# Mutating a minibinder against an SPX domain-containing protein

The target is an SPX domain-containing protein from Endopterygota.

Target sequence: MKFAEHLSAHITPEWRKQYINYEEMKSLIYAAVEQIPCDDVDPDHLSRYFAKFDEQFFHYCDKELAKINTFYSEKLAEATRKSANLKSELSEVTNDPNSFPKKGILKNRNVSARKIQDLKLAFSEFYLSLILLQNYQNLNFTGFRKILKKHDKVVV

Starting binder: MSFAERIIKSSEEFLEKIEEYLSESDSEESEEILEMYRFRFSVFKIFVDFVFSSGGSDEEEYEEIAEELFKPFKDNFEFYKELEEDDD

Backbone model:
Amino acid sequence: MKFAEHLSAHITPEWRKQYINYEEMKSLIYAAVEQIPCDDVDPDHLSRYFAKFDEQFFHYCDKELAKINTFYSEKLAEATRKSANLKSELSEVTNDPNSFPKKGILKNRNVSARKIQDLKLAFSEFYLSLILLQNYQNLNFTGFRKILKKHDKVVV
Amino acid sequence: MSFAERIIKSSEEFLEKIEEYLSESDSEESEEILEMYRFRFSVFKIFVDFVFSSGGSDEEEYEEIAEELFKPFKDNFEFYKELEEDDD
Repeated sequence: MKFAEHLSAHITPEWRKQYINYEEMKSLIYAAVEQIPCDDVDPDHLSRYFAKFDEQFFHYCDKELAKINTFYSEKLAEATRKSANLKSELSEVTNDPNSFPKKGILKNRNVSARKIQDLKLAFSEFYLSLILLQNYQNLNFTGFRKILKKHDKVVV
Repeated sequence: MSFAERIIKSSEEFLEKIEEYLSESDSEESEEILEMYRFRFSVFKIFVDFVFSSGGSDEEEYEEIAEELFKPFKDNFEFYKELEEDDD
């Protein structure tokens, strides 16, 4: 399966605009190929052509990378805070010596059991959310490697 | 060996495979990807330790949940390898 098909099939839809714009970058490369000067043009003209294209292309890459790094840093900071909060909540539950009051044990046990169940669910949901962020990172990193490889095949 | 011990060991062994694969790249971006896998593993370990140390009658349900969380960890890395190795 081609990378572009993987990207379109596996993005997180809510983050669609935050991913590498692979199709646009690919279009820039193919447009540059179509406009390569004829073989009877002097070698210096061809060199200047690709130098101008590279300036435009890598400027676009830099803007895309800045967008992606900003978004990833924001989401990672959120995830780090959530992890810390859940770990703190876990510590409170596991180290609470008052989980077994002398009387009314069923009432406190039910509250403690619900809290434990809620925390188990919160951890599992949080863990699954990290898969989305890992996938975001993997797709963008691979997308840049693939597009730069495609660029290098054209610009020798 | 308990279920919790088995699944933690399996995930640690899998993280080692990830580390070996990514260390071949010797790039700053690969290190960032590895750091995220390490973070996900640390969260997974906390979940397993909590769920199976707290006891309870729903242990079998949580074994299924733990397997469901571990499977995507493996599938995500295998997908990433496929992305990197495809020639596009």

All structures and effects on binding here are computed rather than measured.

## 1. Tyr37→Phe + Arg40→Tyr

What do these mutations in the binder's second helix do?

Prediction: The mutant ranks worse than the starting design. Phe37 still touches target Gln134 but loses the hydrogen bonds to it and to Asn138. Tyr40 keeps target Leu130 and Ile131, exchanging Gln134 for Tyr127. The missing hydroxyl at 37 could explain the decline, but neither mutation is tested alone.

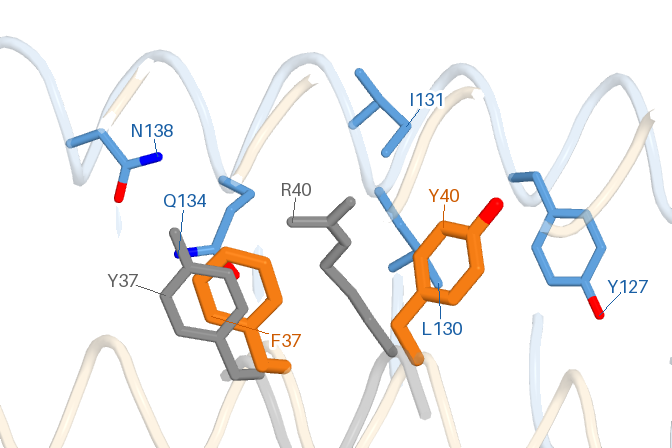
Tyr37→Phe + Arg40→Tyr near target Tyr127, Gln134 and Asn138, with old side chains gray, new ones orange and target residues blue. In every panel, a dashed line is a polar contact in that particular model; the text counts only contacts that most of the models share.

## 2. Glu82→Asp

Does shortening this acid in the third helix matter?

Prediction: The mutation is predicted to be neutral. Glu82 only grazes target His6, and Asp82 has no lasting contact, so there is probably little to lose.

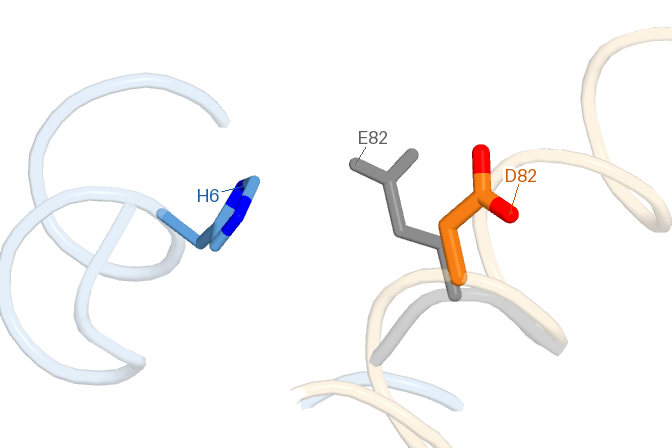
Glu82→Asp near target His6.

## 3. Leu83→Ile

What follows from moving the side-chain branch at this third-helix position?

Prediction: Predicted affinity rises, making this the best design so far. Ile83 retains packing against target His6 and Thr142 and a backbone hydrogen bond to Lys146, while losing Phe3 in this model. Its shape may fit better, though the contacts do not explain the gain.

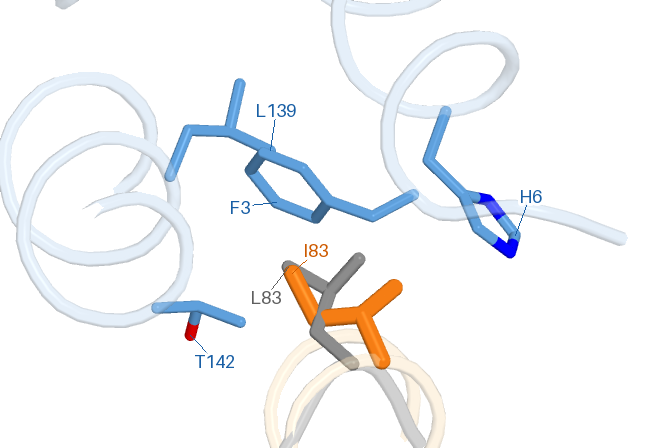
Leu83→Ile among target Phe3, His6, Leu139 and Thr142.

## 4. Phe50→Ser

How does a small polar residue fare here in the second helix?

Prediction: It ranks worse. Phe50 lies against target Leu90, Phe100, Ile116, Leu119 and Lys120, whereas serine reaches only Leu90. This largely hydrophobic patch probably needs a bigger side chain.

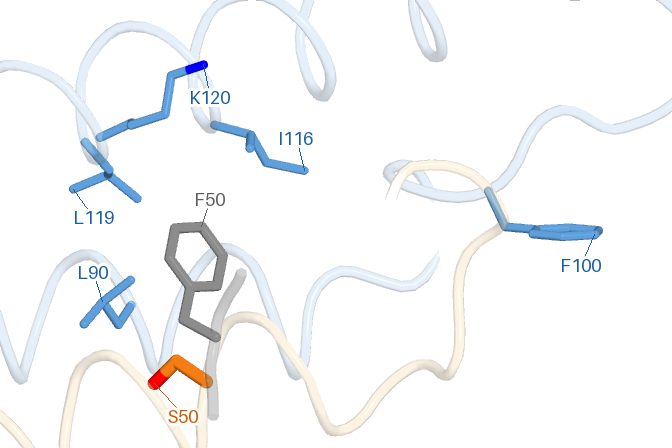
Phe50→Ser with target Leu90, Phe100, Ile116, Leu119 and Lys120.

## 5. Val51→Arg + Ile83→Thr

What happens with a positive charge in the second helix and a hydroxyl in the third?

Prediction: Predicted affinity falls sharply. Arg51 touches target Lys120, as valine does, but brings like charges together. Thr83 keeps target His6 and picks up Phe3, yet loses Thr142 and the backbone bond to Lys146. Repulsion, poorer packing or both could be responsible.

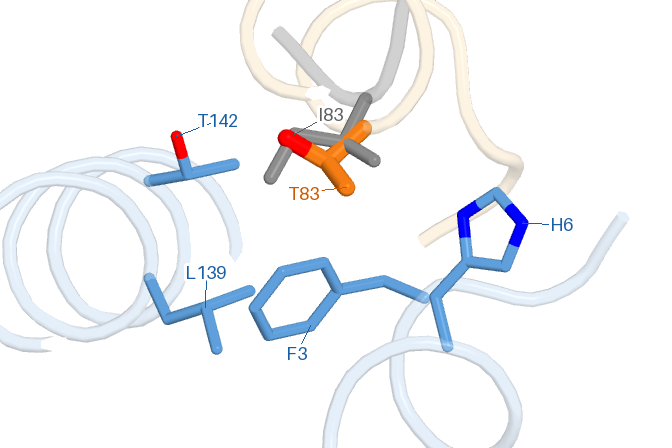
Ile83→Thr among target Phe3, His6, Leu139 and Thr142.

## 6. Tyr80→Phe

What is the effect of removing this third-helix hydroxyl?

Prediction: The mutant ranks better and becomes the best design so far. Either ring rests against target Asn138 and Phe141, and binder Ser30 and Glu84 now also touch Phe141. The hydroxyl makes no hydrogen bond to the target and seems dispensable, but the cause of the gain is uncertain.

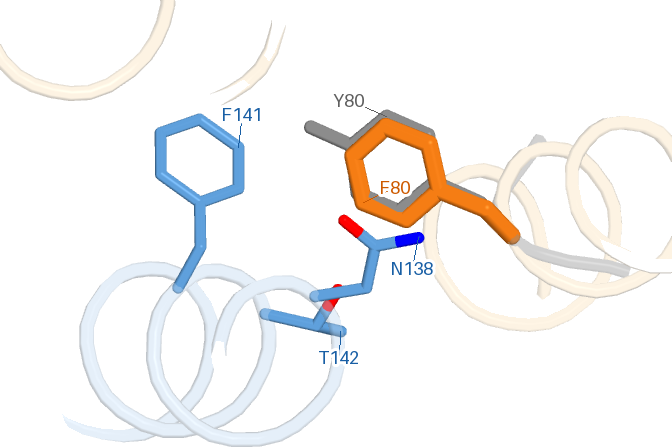
Tyr80→Phe beside target Asn138, Phe141 and Thr142.

## 7. Phe50→Leu

How does an aliphatic side chain compare with the ring at position 50?

Prediction: The ranking is essentially unchanged, and Phe50 stays. Leucine gives up target Leu90 but holds Ile116, Leu119 and Lys120, apparently supplying enough nonpolar bulk where serine does not.

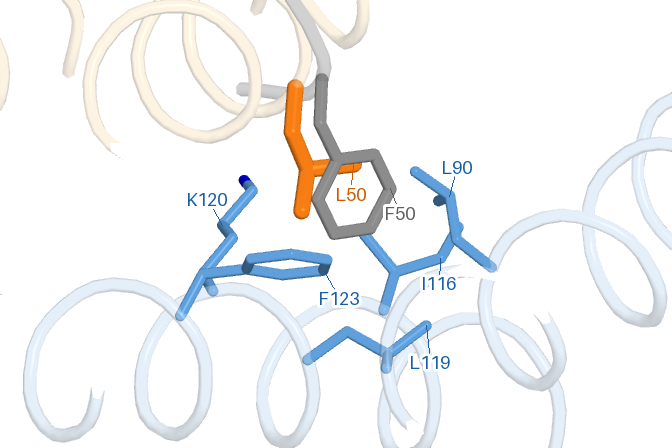
Phe50→Leu near target Leu90, Ile116, Leu119 and Lys120.

## 8. Arg40→Ile + Val51→Met

What do these nonpolar replacements in the second helix bring?

Prediction: The pair is predicted to be beneficial, giving a new best design so far. Ile40 loses arginine's hydrogen bond to target Gln134, keeps the packing against Leu130, Ile131 and Gln134, and adds Tyr127. Met51 only brushes target Lys120, which valine packs against. Isoleucine plausibly suits its mostly hydrophobic surroundings, but the credit cannot be divided.

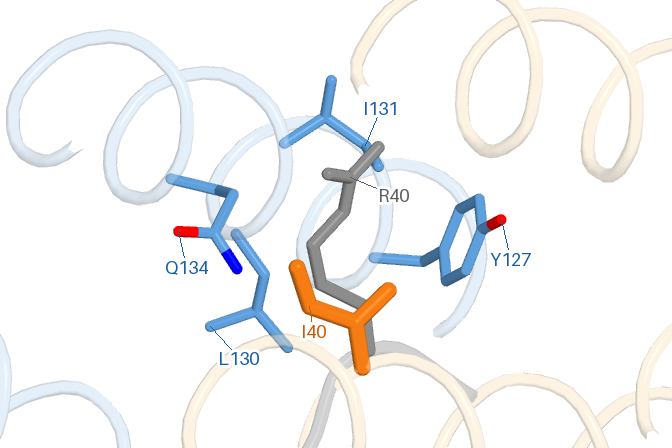
Arg40→Ile among target Tyr127, Leu130, Ile131 and Gln134.

## 9. Ile33→Gly

What if this second-helix side chain is removed?

Prediction: Predicted affinity falls. Ile33 covers target Gln137 and Phe141 and makes a backbone hydrogen bond to Gln134; glycine retains only a faint contact with Gln134. Lost packing is the likely cost, and glycine may also loosen the helix.

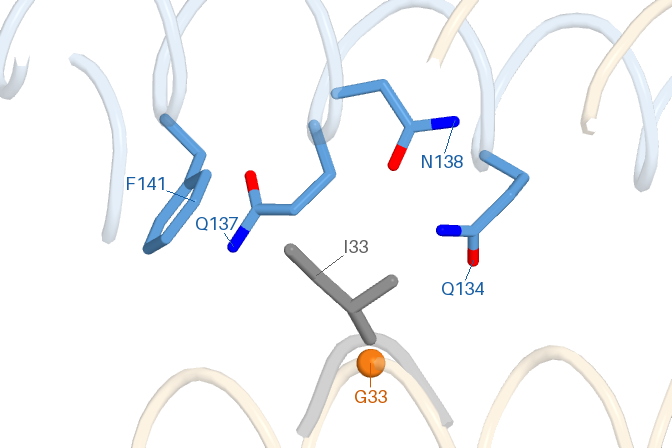
Ile33→Gly near target Gln134, Gln137 and Phe141.

## 10. Ile83→Lys + Asp88→Ser

How do mutations in the third helix and the tail after it combine?

Prediction: The mutant ranks worse. Ile83 here contacts target Phe3, His6, Leu139, Thr142 and Lys146, while Asp88 hydrogen-bonds to target Tyr22 and the Phe3 backbone. Neither replacement maintains any contact. This end of the binder seems to lose its hold, through either mutation or both.

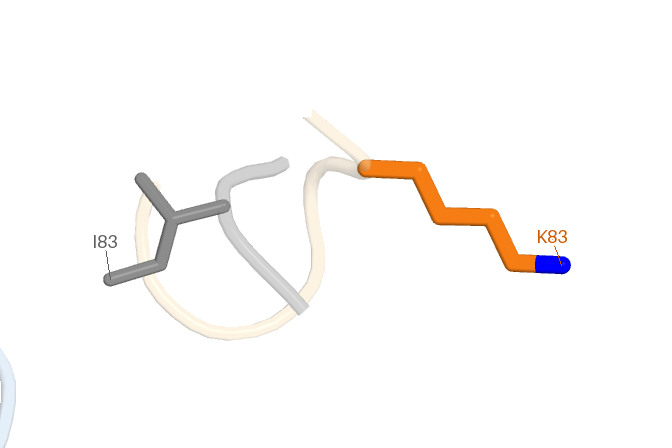
Ile83→Lys, with the old binder overlaid on the new pose and no target residue near enough to draw.

## 11. Phe44→Ile

What comes of trading this second-helix ring for a branched chain?

Prediction: The mutation is predicted to be deleterious. Both residues touch target Tyr127, so that contact alone does not explain it. A ring may fit better, and nearby packing shifts: binder Val43 loses target Tyr127, and binder Ile46 loses target Phe123.

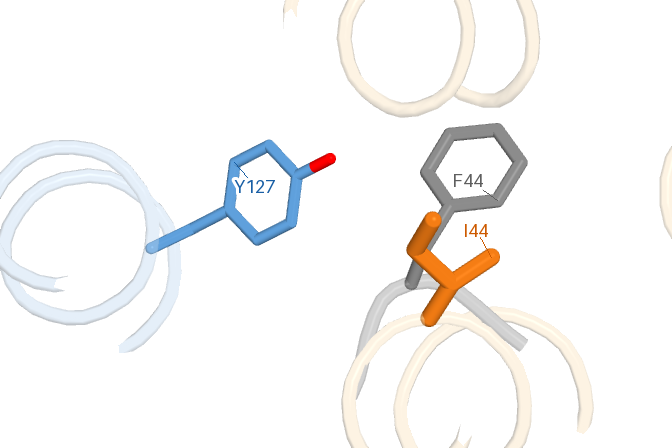
Phe44→Ile beside target Tyr127.

## 12. Phe50→Tyr

What does adding a hydroxyl at position 50 do?

Prediction: The mutant ranks about the same. Tyrosine keeps target Leu90 but loses Ile116, Leu119 and Lys120. Serine has that same contact yet ranks worse, so size may matter in a way the contacts do not capture.

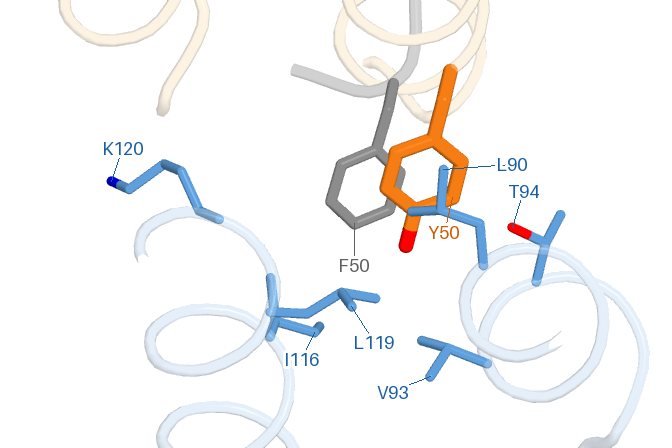
Phe50→Tyr near target Leu90, Ile116, Leu119 and Lys120.

## 13. Asp88→Glu

Does the length of the binder's terminal acid matter?

Prediction: Predicted affinity holds steady. Glutamate preserves the hydrogen bond to the backbone of target Phe3, while losing the packing against Phe3 and the bond to Tyr22. Those lost contacts appear dispensable.

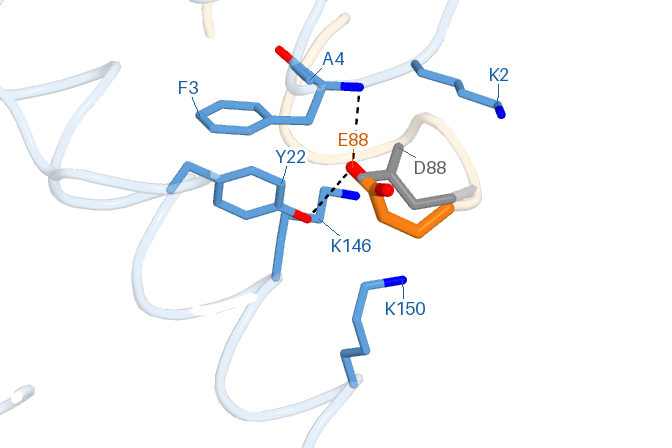
Asp88→Glu near target Phe3, Tyr22, Lys146 and Lys150.

## 14. Ile40→Thr

How does a smaller, more polar residue fare at position 40?

Prediction: The mutation is predicted to be neutral. Threonine stays against target Tyr127 and Leu130 but no longer reaches Ile131 or Gln134. A compact branched residue may suffice without being fully hydrophobic.

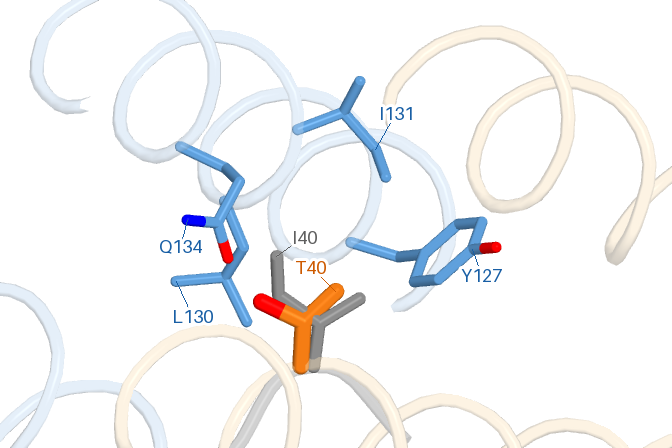
Ile40→Thr among target Tyr127, Leu130, Ile131 and Gln134.

## 15. Phe50→Leu + Glu84→Leu

What happens with leucine at these sites in the second and third helices?

Prediction: The ranking barely moves. Leu50 keeps target Leu119 and Lys120, swapping Leu90 and Ile116 for Phe123. Leu84 forfeits the salt bridge to target Arg145 and hydrogen bonds to Thr142 and Lys146, but lies against Phe141, Thr142 and Arg145. That packing, or a new salt bridge from binder Asp87 to target Lys149, may compensate.

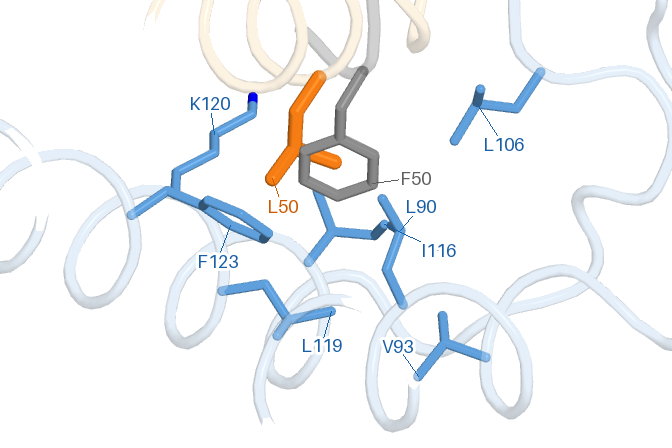
Phe50→Leu near target Leu90, Ile116, Leu119, Lys120 and Phe123.

## 16. Phe80→Tyr

What does restoring the hydroxyl at position 80 do?

Prediction: Predicted affinity is much the same, as is the packing against target Asn138 and Phe141. The advantage of phenylalanine in mutant 6 may therefore be small or depend on the surrounding sequence.

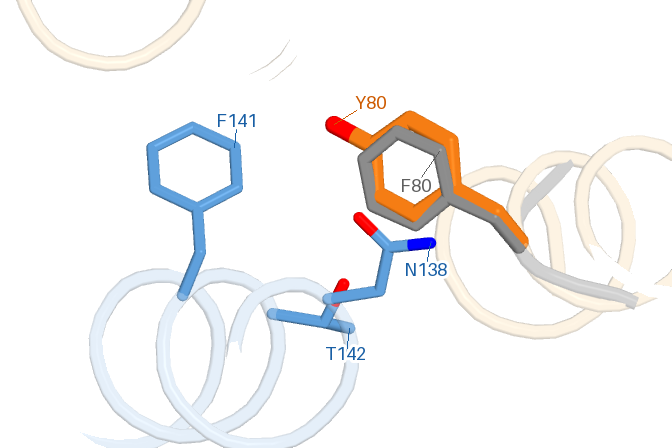
Phe80→Tyr beside target Asn138, Phe141 and Thr142.

## 17. Phe79→Tyr

And what does a hydroxyl do on the neighboring third-helix ring?

Prediction: It is predicted to be neutral. Tyr79 still packs against target His6 and His10 and now hydrogen-bonds to them, but loses Leu139. The polar gain may be offset by the lost packing and the cost of shedding water.

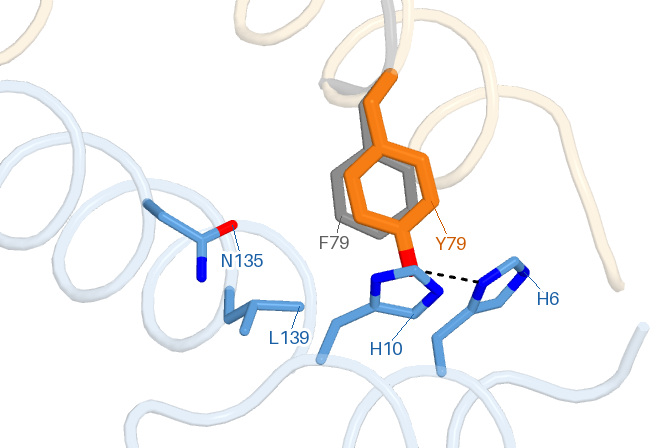
Phe79→Tyr near target His6, His10 and Leu139.

## 18. Ser57→His

What is the effect of a larger residue in the loop between the second and third helices?

Prediction: The mutant ranks level with the best design so far. Neither residue has a persistent contact with the target, which probably explains the tolerance.

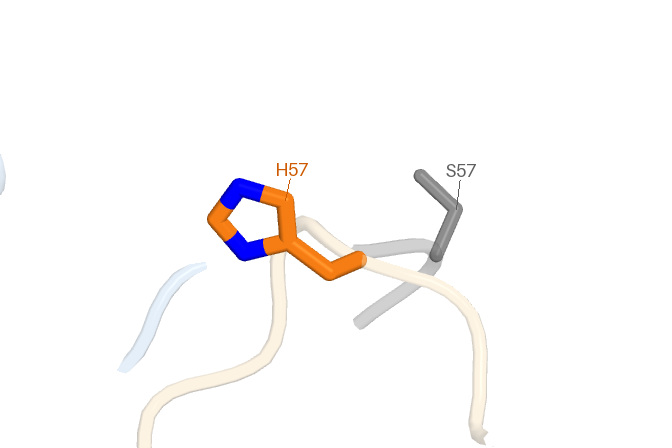
Ser57→His, with the old binder overlaid on the new pose and no target residue near enough to draw.

## What the target wants from a binder

The best design overall is mutant 8, carrying Arg40→Ile + Val51→Met + Tyr80→Phe + Leu83→Ile. It ranks far better than the start, and its interface is predicted with confidence.

Final binder: MSFAERIIKSSEEFLEKIEEYLSESDSEESEEILEMYRFIFSVFKIFVDFMFSSGGSDEEEYEEIAEELFKPFKDNFEFFKEIEEDDD

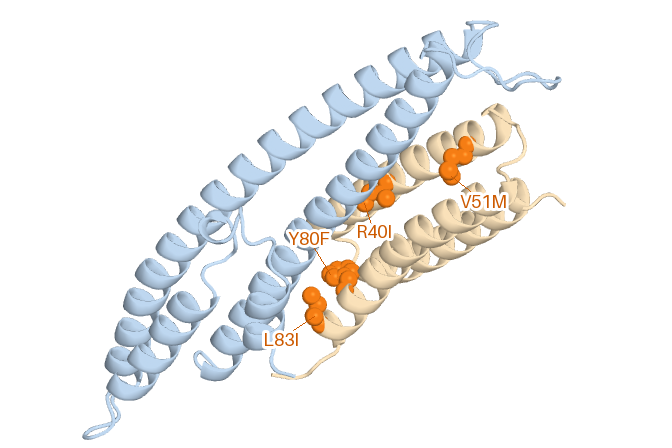
The final complex, with the target pale blue, the binder pale orange and the mutated side chains as orange spheres.

Along the binder's second helix, the predictions favor a mostly hydrophobic face: isoleucine at 33 against target Phe141, isoleucine or threonine at 40 against Tyr127 and Leu130, phenylalanine at 44 against Tyr127, and a large residue (Phe, Leu or Tyr) at 50 by the Leu90 patch. Binder Met36, Phe39, Val43, Ile46 and Phe47 extend this face, and Tyr37 hydrogen-bonds to target Asn138, though none is tested alone.

In the third helix, they favor isoleucine at 83 against target His6 and Thr142, with either Phe or Tyr at 79 and 80. Binder positions 57, 82 and 84 tolerate the replacements tried, and either acid serves at 88.

The predictions disfavor Gly33, Ile44 and Ser50 in the binder. They also caution, from paired mutations only, against Phe37 with Tyr40, Lys83 with Ser88, and especially Thr83 with Arg51, which places a positive charge beside target Lys120.